The binder covered a mostly helical surface of a DUF4296 domain-containing protein from Arenibacter, where nonpolar and aromatic side chains lay among charged ones. No binder described here was made or assayed, so structures and outcomes alike are predictions.

Target sequence: MKKYLVAFSMVFMFSCGQKKVIEKPANLIPEKEMSDILYDVAILNAAKAINTSILQEQEIDPMAYIYAKYEIDSLQFVKSDAYYASIPLIYENIYTSVETRLVEAQKVIDDEKLKKKEEDSNKSKESLKKATNK

Starting binder, a 79-residue minibinder: MFIIFLLFMNEEMIEFFRENPEEMEEFLEEVEEIFELARRRREEGGGGDDDDEDFIIEFLRSLISLFLAFYRRFRAARR

Backbone model:
């Protein structure tokens, strides 16, 4: 695994990229919508990669689904990403918004787990009481 | 899996890593650690849908936070 990561990084180091002026696309995806799209991209691709049974059985194409949901195409998405990536402060803000949404989602999950744990504890106590009464 | 990382990499960040190979090595080591933890959790057989969702969110939060930490260092170096 470590050898593959090192080899992969060496391929990037051999990439000979020239700086290119990135023009603002006429159909630029708005910054907030771009953040929403990137969140969905991360979630759906990660869900497919960990082989959840529902997504694997349906053979879902995450990018095709996302493009349909937001009514965009791949060229529009790639050009918008390239434009925002050329403006470091804005690109950081977009991904900070993605991180914030992930933190919020984690809190919702944690709160649901705590609530379920309290419900299970109460049900266990009630079951014990019923067993002792009968 | 590598497709997600391609979305986070851009031309200027690639150039930064080219100029600072020790930073690239550190970034890749931390990425490897996040993926190794993910692989171990999958092998231990977490089976519930709640466990899968929690895993996905934690995994992505770790990756995005790592990316932002390095992106902020990149921006600071360019000032």
């Amino acid at each position: 695994m470590k050898k593959y990561l090192v080899a992969f990084s060496m391929v990037f180091m051999f990439s000979c990229g020239q700086k290119k002026v990135i023009e603002k696309p006429a159909n630029l995806i708005p910054e907030k919508e771009m953040s929403d799209i990137l969140y969905d991209v991360a979630i759906l691709n990660a869900a497919k990669a960990i082989n959840t049974s529902i997504l694997q059985e349906q053979e879902i194409d995450p990018m095709a689904y996302i493009y349909a949901k937001y009514e965009i195409d791949s060229l529009q998405f790639v050009k918008s990403d390239a434009y925002y990536a050329s403006i470091p402060l804005i690109y950081e803000n977009i991904y900070t918004s993605v991180e914030t949404r992930l933190v919020e989602a984690q809190k919702v999950i944690d709160d649901e787990k705590l609530k379920k744990k309290e419900e299970d504890s109460n049900k266990s106590k009630e079951s014990l009481k019923k067993a002792t009464n009968k | 899996m590598f497709i997600i990382f391609l979305l986070f990499m851009n031309e200027e960040m690639i150039e930064f890593f080219r100029e600072n190979p020790e930073e690239m090595e550190e970034f890749l080591e931390e990425v490897e650690e996040i993926f190794e933890l993910a692989r171990r959790r999958r092998e231990e057989g977490g089976g519930g849908d709640d466990d899968d969702e929690d895993f996905i969110i934690e995994f992505l939060r770790s990756l995005i936070s790592l990316f932002l930490a390095f992106y902020r260092r990149f921006r600071a170096a360019r000032r």

The binder had an N-terminal loop and three helices, the third making most of the contacts. Every replacement was made in the binder, on the best design so far, called the reference. Replacements were carried forward only when a design became the reference.

## Design 1: I57V, R61Q

The complex with the I57V, R61Q variant was predicted to bind far less tightly than the starting design, which remained the reference. In helix 3, I57 had rested against target L102, A105, Q106 and I109, while R61 had covered target L102 and V103 and hydrogen-bonded to Q106. The variant could not be placed reliably. Shortening both side chains probably left this patch underfilled, though their effects could not be separated.

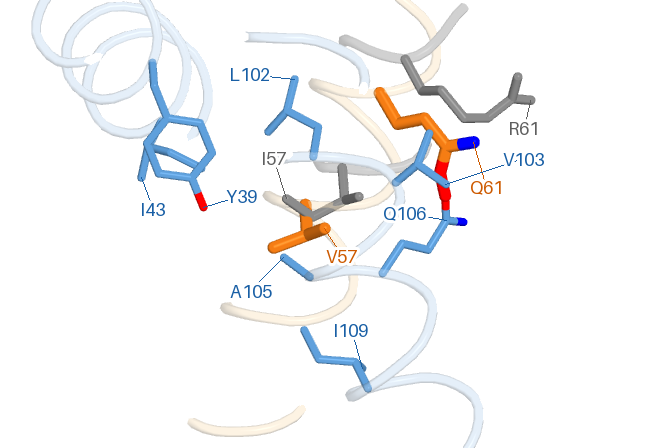
I57V and R61Q near target L102, V103, Q106 and I109, with old side chains gray, new ones orange and target residues blue. Throughout, dashed lines are the polar contacts of just the one model drawn; a bond that most other predictions lack is treated as absent in the text.

## Design 2: M1Q, I3L, E58R

Carrying M1Q, I3L and E58R, the modelled complex appeared more stable, and it became the reference. In helix 3, E58 had only grazed target Q106. R58 lay against that residue and formed a salt bridge with target D110. Neither Q1 nor L3, in the loop, held a lasting contact. Putting a positive charge near an aspartate was the likeliest explanation, but it was not tried alone, and the binder also shifted.

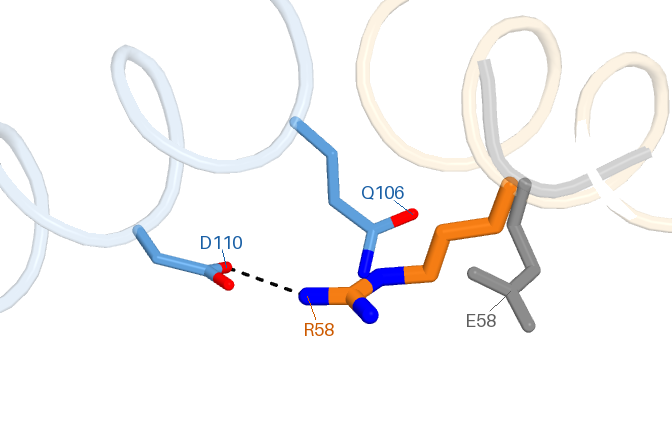
E58R beside target Q106 and D110.

## Design 3: L6P

All told, the L6P variant was predicted to bind about as well as the reference, and it was not kept. Loop residue L6 had leaned on target Y95, a contact proline did not maintain. As the binder moved, its I56 reached target A46 and its R61 reached target L102, perhaps offsetting the loss.

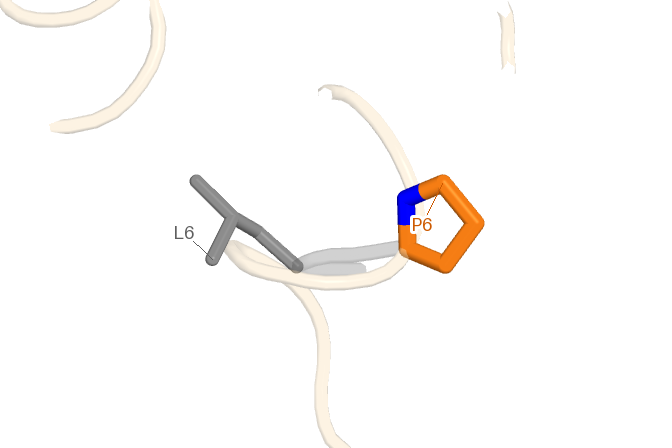
L6P, with the old binder laid onto the new pose and no target residue close enough to draw.

## Design 4: A38F, R42V, Y71V

With A38F, R42V and Y71V, predicted binding went up, giving a new reference. In helix 2, A38 had made no persistent contact, whereas F38 spread over target A46, A49 and I50. V42 still touched target I50 but lacked arginine's hydrogen bond to its backbone. In helix 3, V71 kept only target E92 of the P88, Y91 and E92 that tyrosine had covered. Burying a nonpolar patch under the phenyl ring plausibly outweighed these losses, although the pose changed and no replacement was isolated.

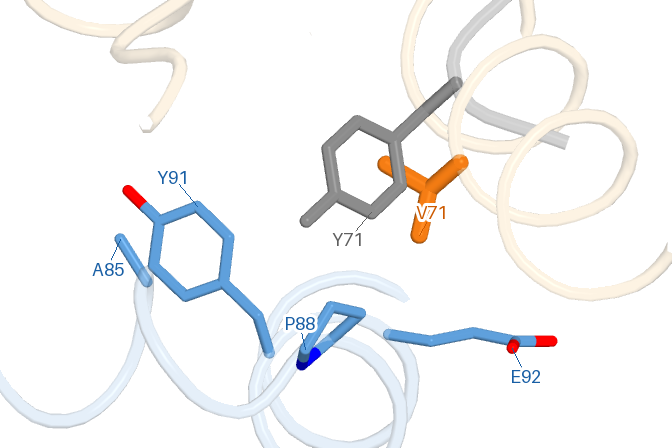
Y71V among target A85, P88, Y91 and E92.

## Design 5: F27L

The computed effect of F27L on binding was a reduction, so the reference stood. Neither side chain at this helix 2 position engaged the target steadily, though binder F8 lost its contact with target A85. The contacts offered no direct explanation; the larger ring may have supported the binder's own fold.

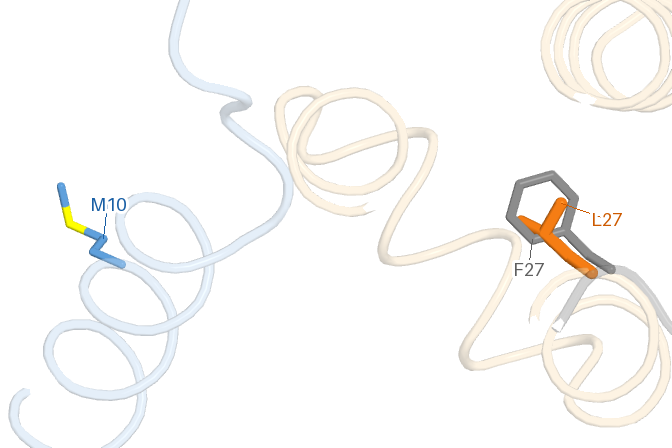
F27L near target M10.

## Design 6: D51L

The D51L complex was predicted to bind less tightly than the reference and was set aside. Position 51, in an acidic stretch at the start of helix 3, had no regular target partner before or after. The binder shifted, gaining some contacts but parting F38 from target A46 and I57 from target I109. Aspartate often stabilizes the start of a helix, so the cost may have been indirect.

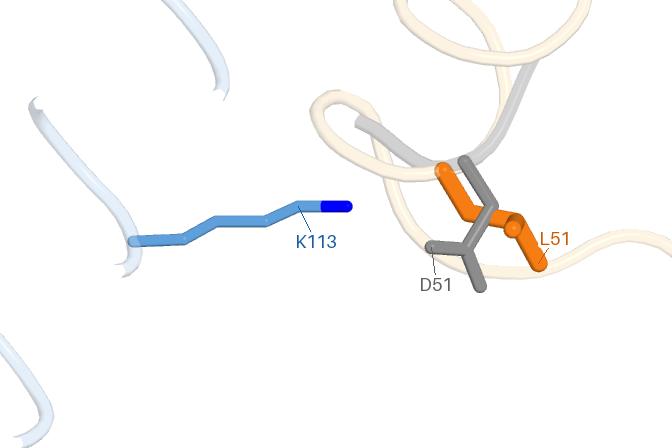
D51L near target K113.

## Design 7: I64V

Carrying I64V, the modelled complex appeared about as stable as the reference, which was retained. Midway along helix 3, I64 had touched target Y95, E99 and L102. Valine, one carbon smaller, no longer reached Y95, but binder L7 now did, possibly making up the difference.

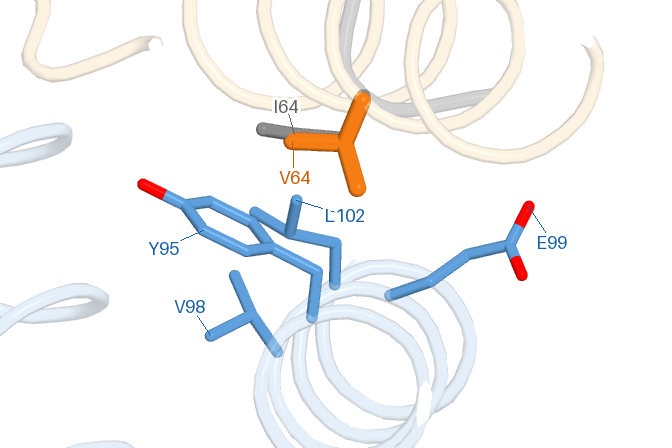
I64V facing target Y95, V98, E99 and L102.

## Design 8: L3F, F74V, R78Q

Overall, the variant with L3F, F74V and R78Q was expected to bind more weakly, and it was dropped. Near the end of helix 3, F74 had rested on target P88, which V74 failed to hold. Position 78 only brushed P88 in either form, and loop position 3 stayed disengaged. Aromatic rings pair well with proline, making F74V a reasonable suspect, though the binder also moved and its R72 lost a hydrogen bond to target T96.

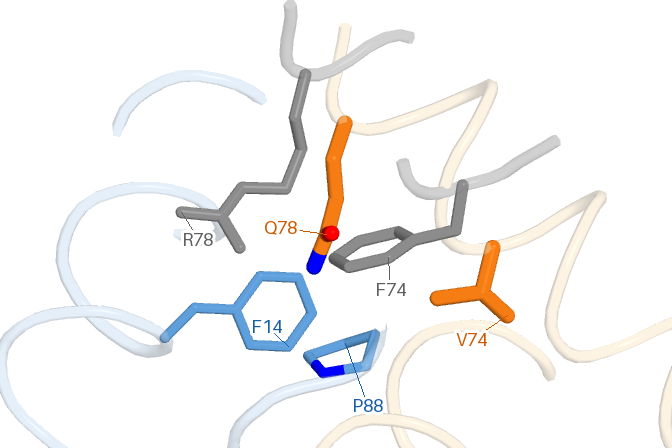
R78Q and F74V near target F14 and P88.

## Design 9: F8A, I14M, R78L

With F8A, I14M and R78L, predicted binding stayed roughly where it was, as did the reference. F8 had covered target A82 and A85; A8 instead made a backbone hydrogen bond to target Y91. Positions 14 and 78 contributed little contact either way. New loop contacts, including binder F5 on target M63, may have balanced the separation of binder I64 and S65 from target E99.

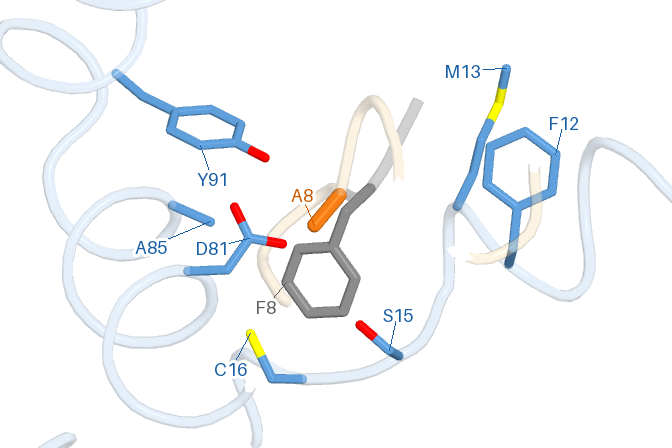
F8A near target D81, A85 and Y91.

## Design 10: R78Q

The computed effect of R78Q alone was an improvement, and this design became the reference. Arginine had skimmed target P88, and glutamine made no lasting contact. Elsewhere, binder F5 gained target M63 and binder L60 gained target A46. Local contacts did not explain the gain. Relief of charge repulsion was conceivable, since R78 had sat near target K19 in the starting design, but uncharged L78 had brought no net gain in design 9. The result pointed to L3F, F74V or both as the liability in design 8.

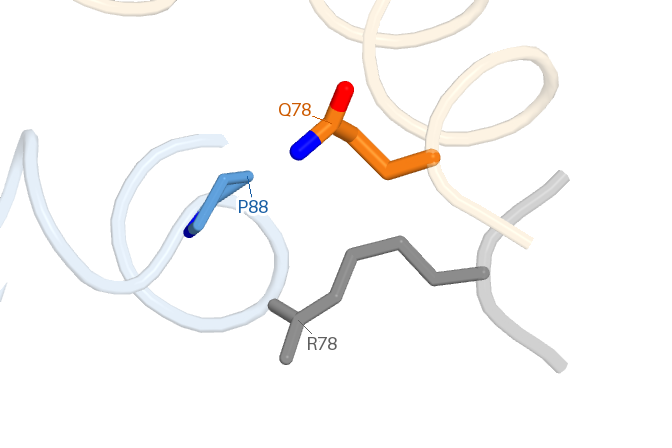
R78Q beside target P88.

## Design 11: N10D, D54P, R61D

The complex with N10D, D54P and R61D was predicted to bind far less tightly, leaving the reference unchanged. Binder N10 had hydrogen-bonded to the backbone of target A85. D54 had formed a hydrogen bond with target Q106 and a salt bridge with K113, and R61 had lain across target L102, V103 and Q106. No dependable arrangement emerged for the variant. Any replacement could have been responsible: aspartate lacks asparagine's amide donor, proline cannot form a salt bridge, and a short acid poorly covers nonpolar residues.

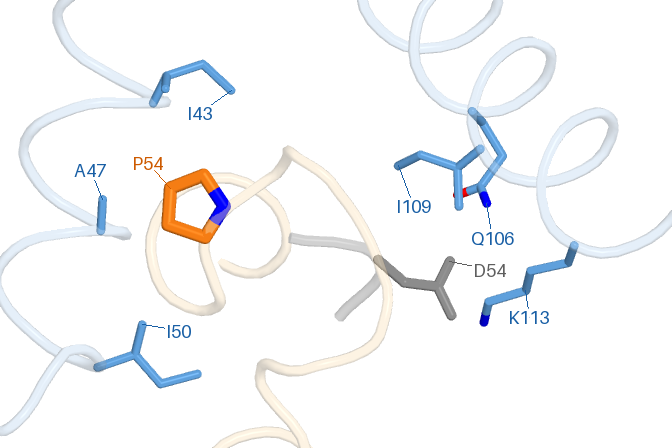
D54P near target Q106, I109 and K113, with the variant laid onto the earlier design's pose.

## Design 12: L6P, L7F, D51E

Carrying L6P, L7F and D51E, the modelled complex appeared about as stable as the reference and was not adopted. P6 touched target V41 in place of leucine's contact with A42 and backbone hydrogen bond to Y95. F7 lost a faint contact with target Y95, and E51 one with target K113. The loop again seemed able to rearrange, with binder F5 moving from target M63 to A42. Unlike D51L, this variant preserved the negative charge at position 51.

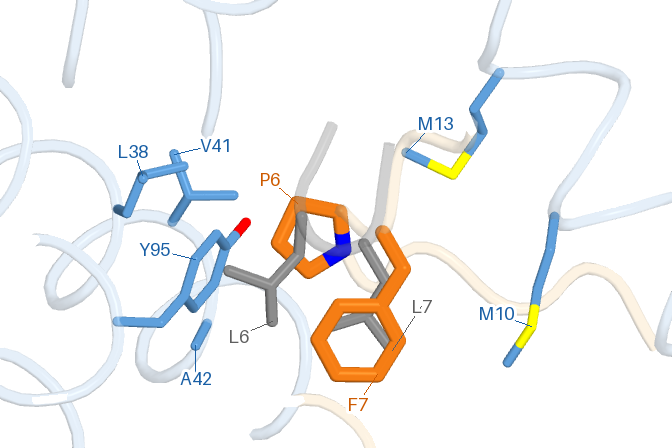
L6P and L7F near target L38, V41, A42 and Y95.

## Design 13: F5H, V71L

Taken together, F5H and V71L were predicted to strengthen binding, and the variant became the reference. H5 stayed against target M63, as phenylalanine had. L71 kept target E92 and extended to Y91, recovering a contact lost in design 4. Binder L7 also settled on target Y95, while S65 lost its hydrogen bond to target E99. Leucine's longer reach to an aromatic surface was a plausible cause, but histidine could have contributed.

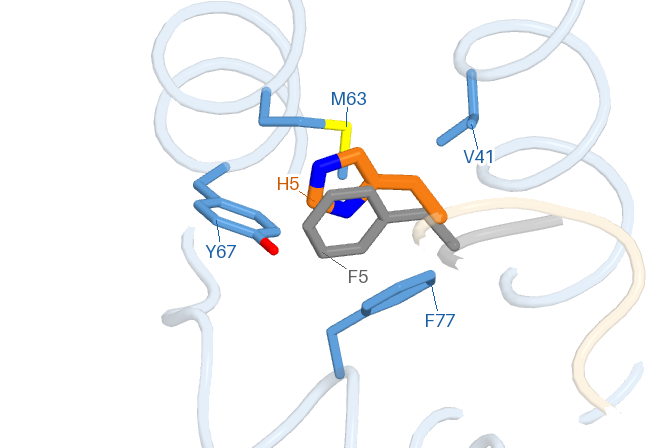
F5H near target V41, M63, Y67 and F77.

## Design 14: E15G

With E15G, predicted binding was essentially unchanged, so glutamate was kept. This helix 1 position had no consistent target contact in either design, which probably explained why removing its side chain mattered so little.

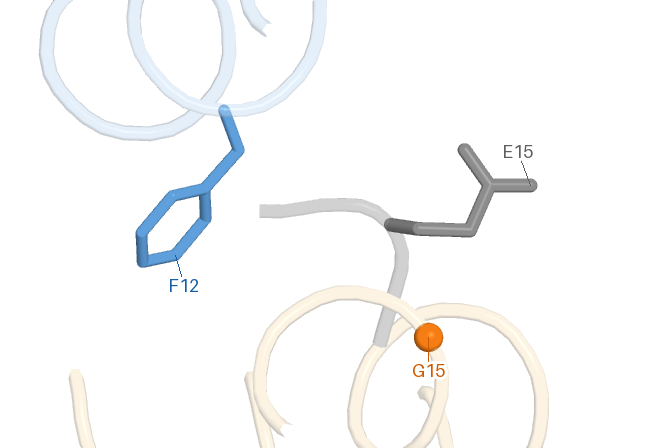
E15G near target F12.

## Design 15: L68A

The computed effect of L68A was a large reduction in binding, and the reference stayed. In helix 3, L68 had nestled among target E92, Y95, T96 and E99. With alanine, the binder found no trustworthy placement. This single replacement suggested that leucine was an anchor, filling a space between the tyrosine ring and neighboring side chains that a methyl group could not.

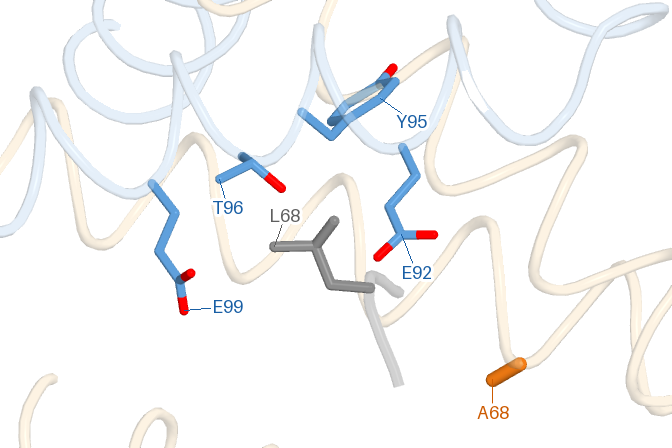
L68A facing target E92, Y95, T96 and E99, with the variant laid onto the earlier design's pose.

## Design 16: E15R, R18F, L68I

The complex with E15R, R18F and L68I was predicted to bind far less tightly than the reference and was discarded. Helix 1 positions 15 and 18 lacked steady target contacts before and after. I68 retained target Y95, T96 and E99 but lost E92, and the binder shifted, loosening loop contacts at F2, H5 and L6. Isoleucine branches closer to the backbone than leucine and may have fitted poorly, although the helix 1 replacements could not be excluded.

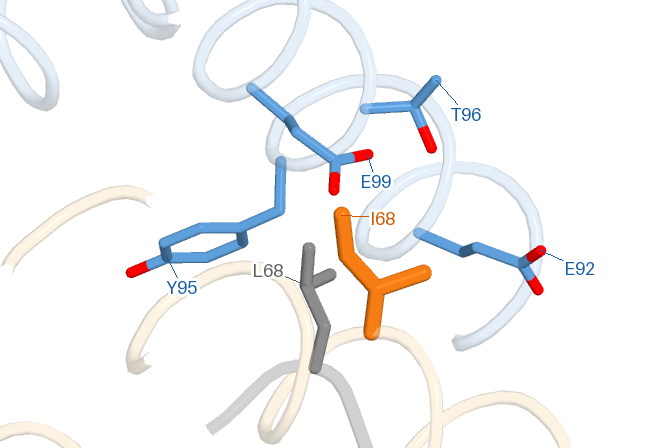
L68I facing target E92, Y95, T96 and E99.

## What the predictions favored

Design 13 was the best overall, with a confidently modelled interface and far better predicted binding than the start. It carried M1Q, I3L, F5H, A38F, R42V, E58R, Y71L and R78Q.

Final binder: QFLIHLLFMNEEMIEFFRENPEEMEEFLEEVEEIFELFRRRVEEGGGGDDDDEDFIIRFLRSLISLFLAFLRRFRAAQR

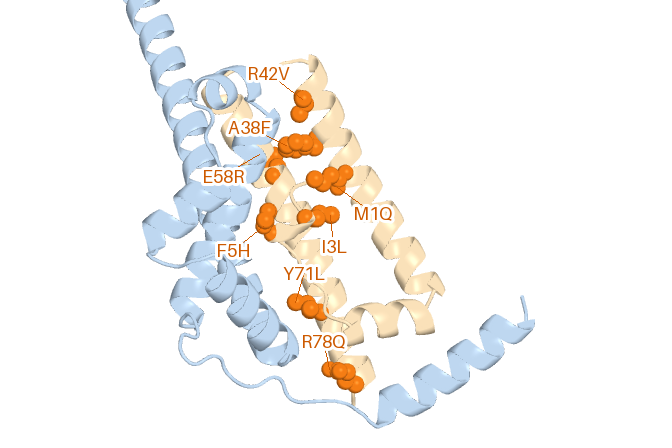
The final complex, with the target pale blue, the binder pale orange and side chains that differ from the start as orange spheres.

The predictions favored a nonpolar face along binder helix 3, formed by I56, I57, L60, I64, F67, L68 and L71, over target A46, I50, Y91, Y95 and L102. Leucine at 68 had the clearest support, while 64 tolerated valine. Evidence from combined replacements also favored aromatic rings at binder 38, against target A46, A49 and I50, and at 74, against target P88.

Around that face, the best model paired opposite charges: binder R58 with target D110, D54 with target K113, and R72 and R75 with target E92. Glutamine was preferred to arginine at binder 78, while positions 6 and 15 were more forgiving. The predictions argued against shrinking L68 or F27, putting leucine at 51, shortening I57 and R61 together, and combining N10D, D54P and R61D.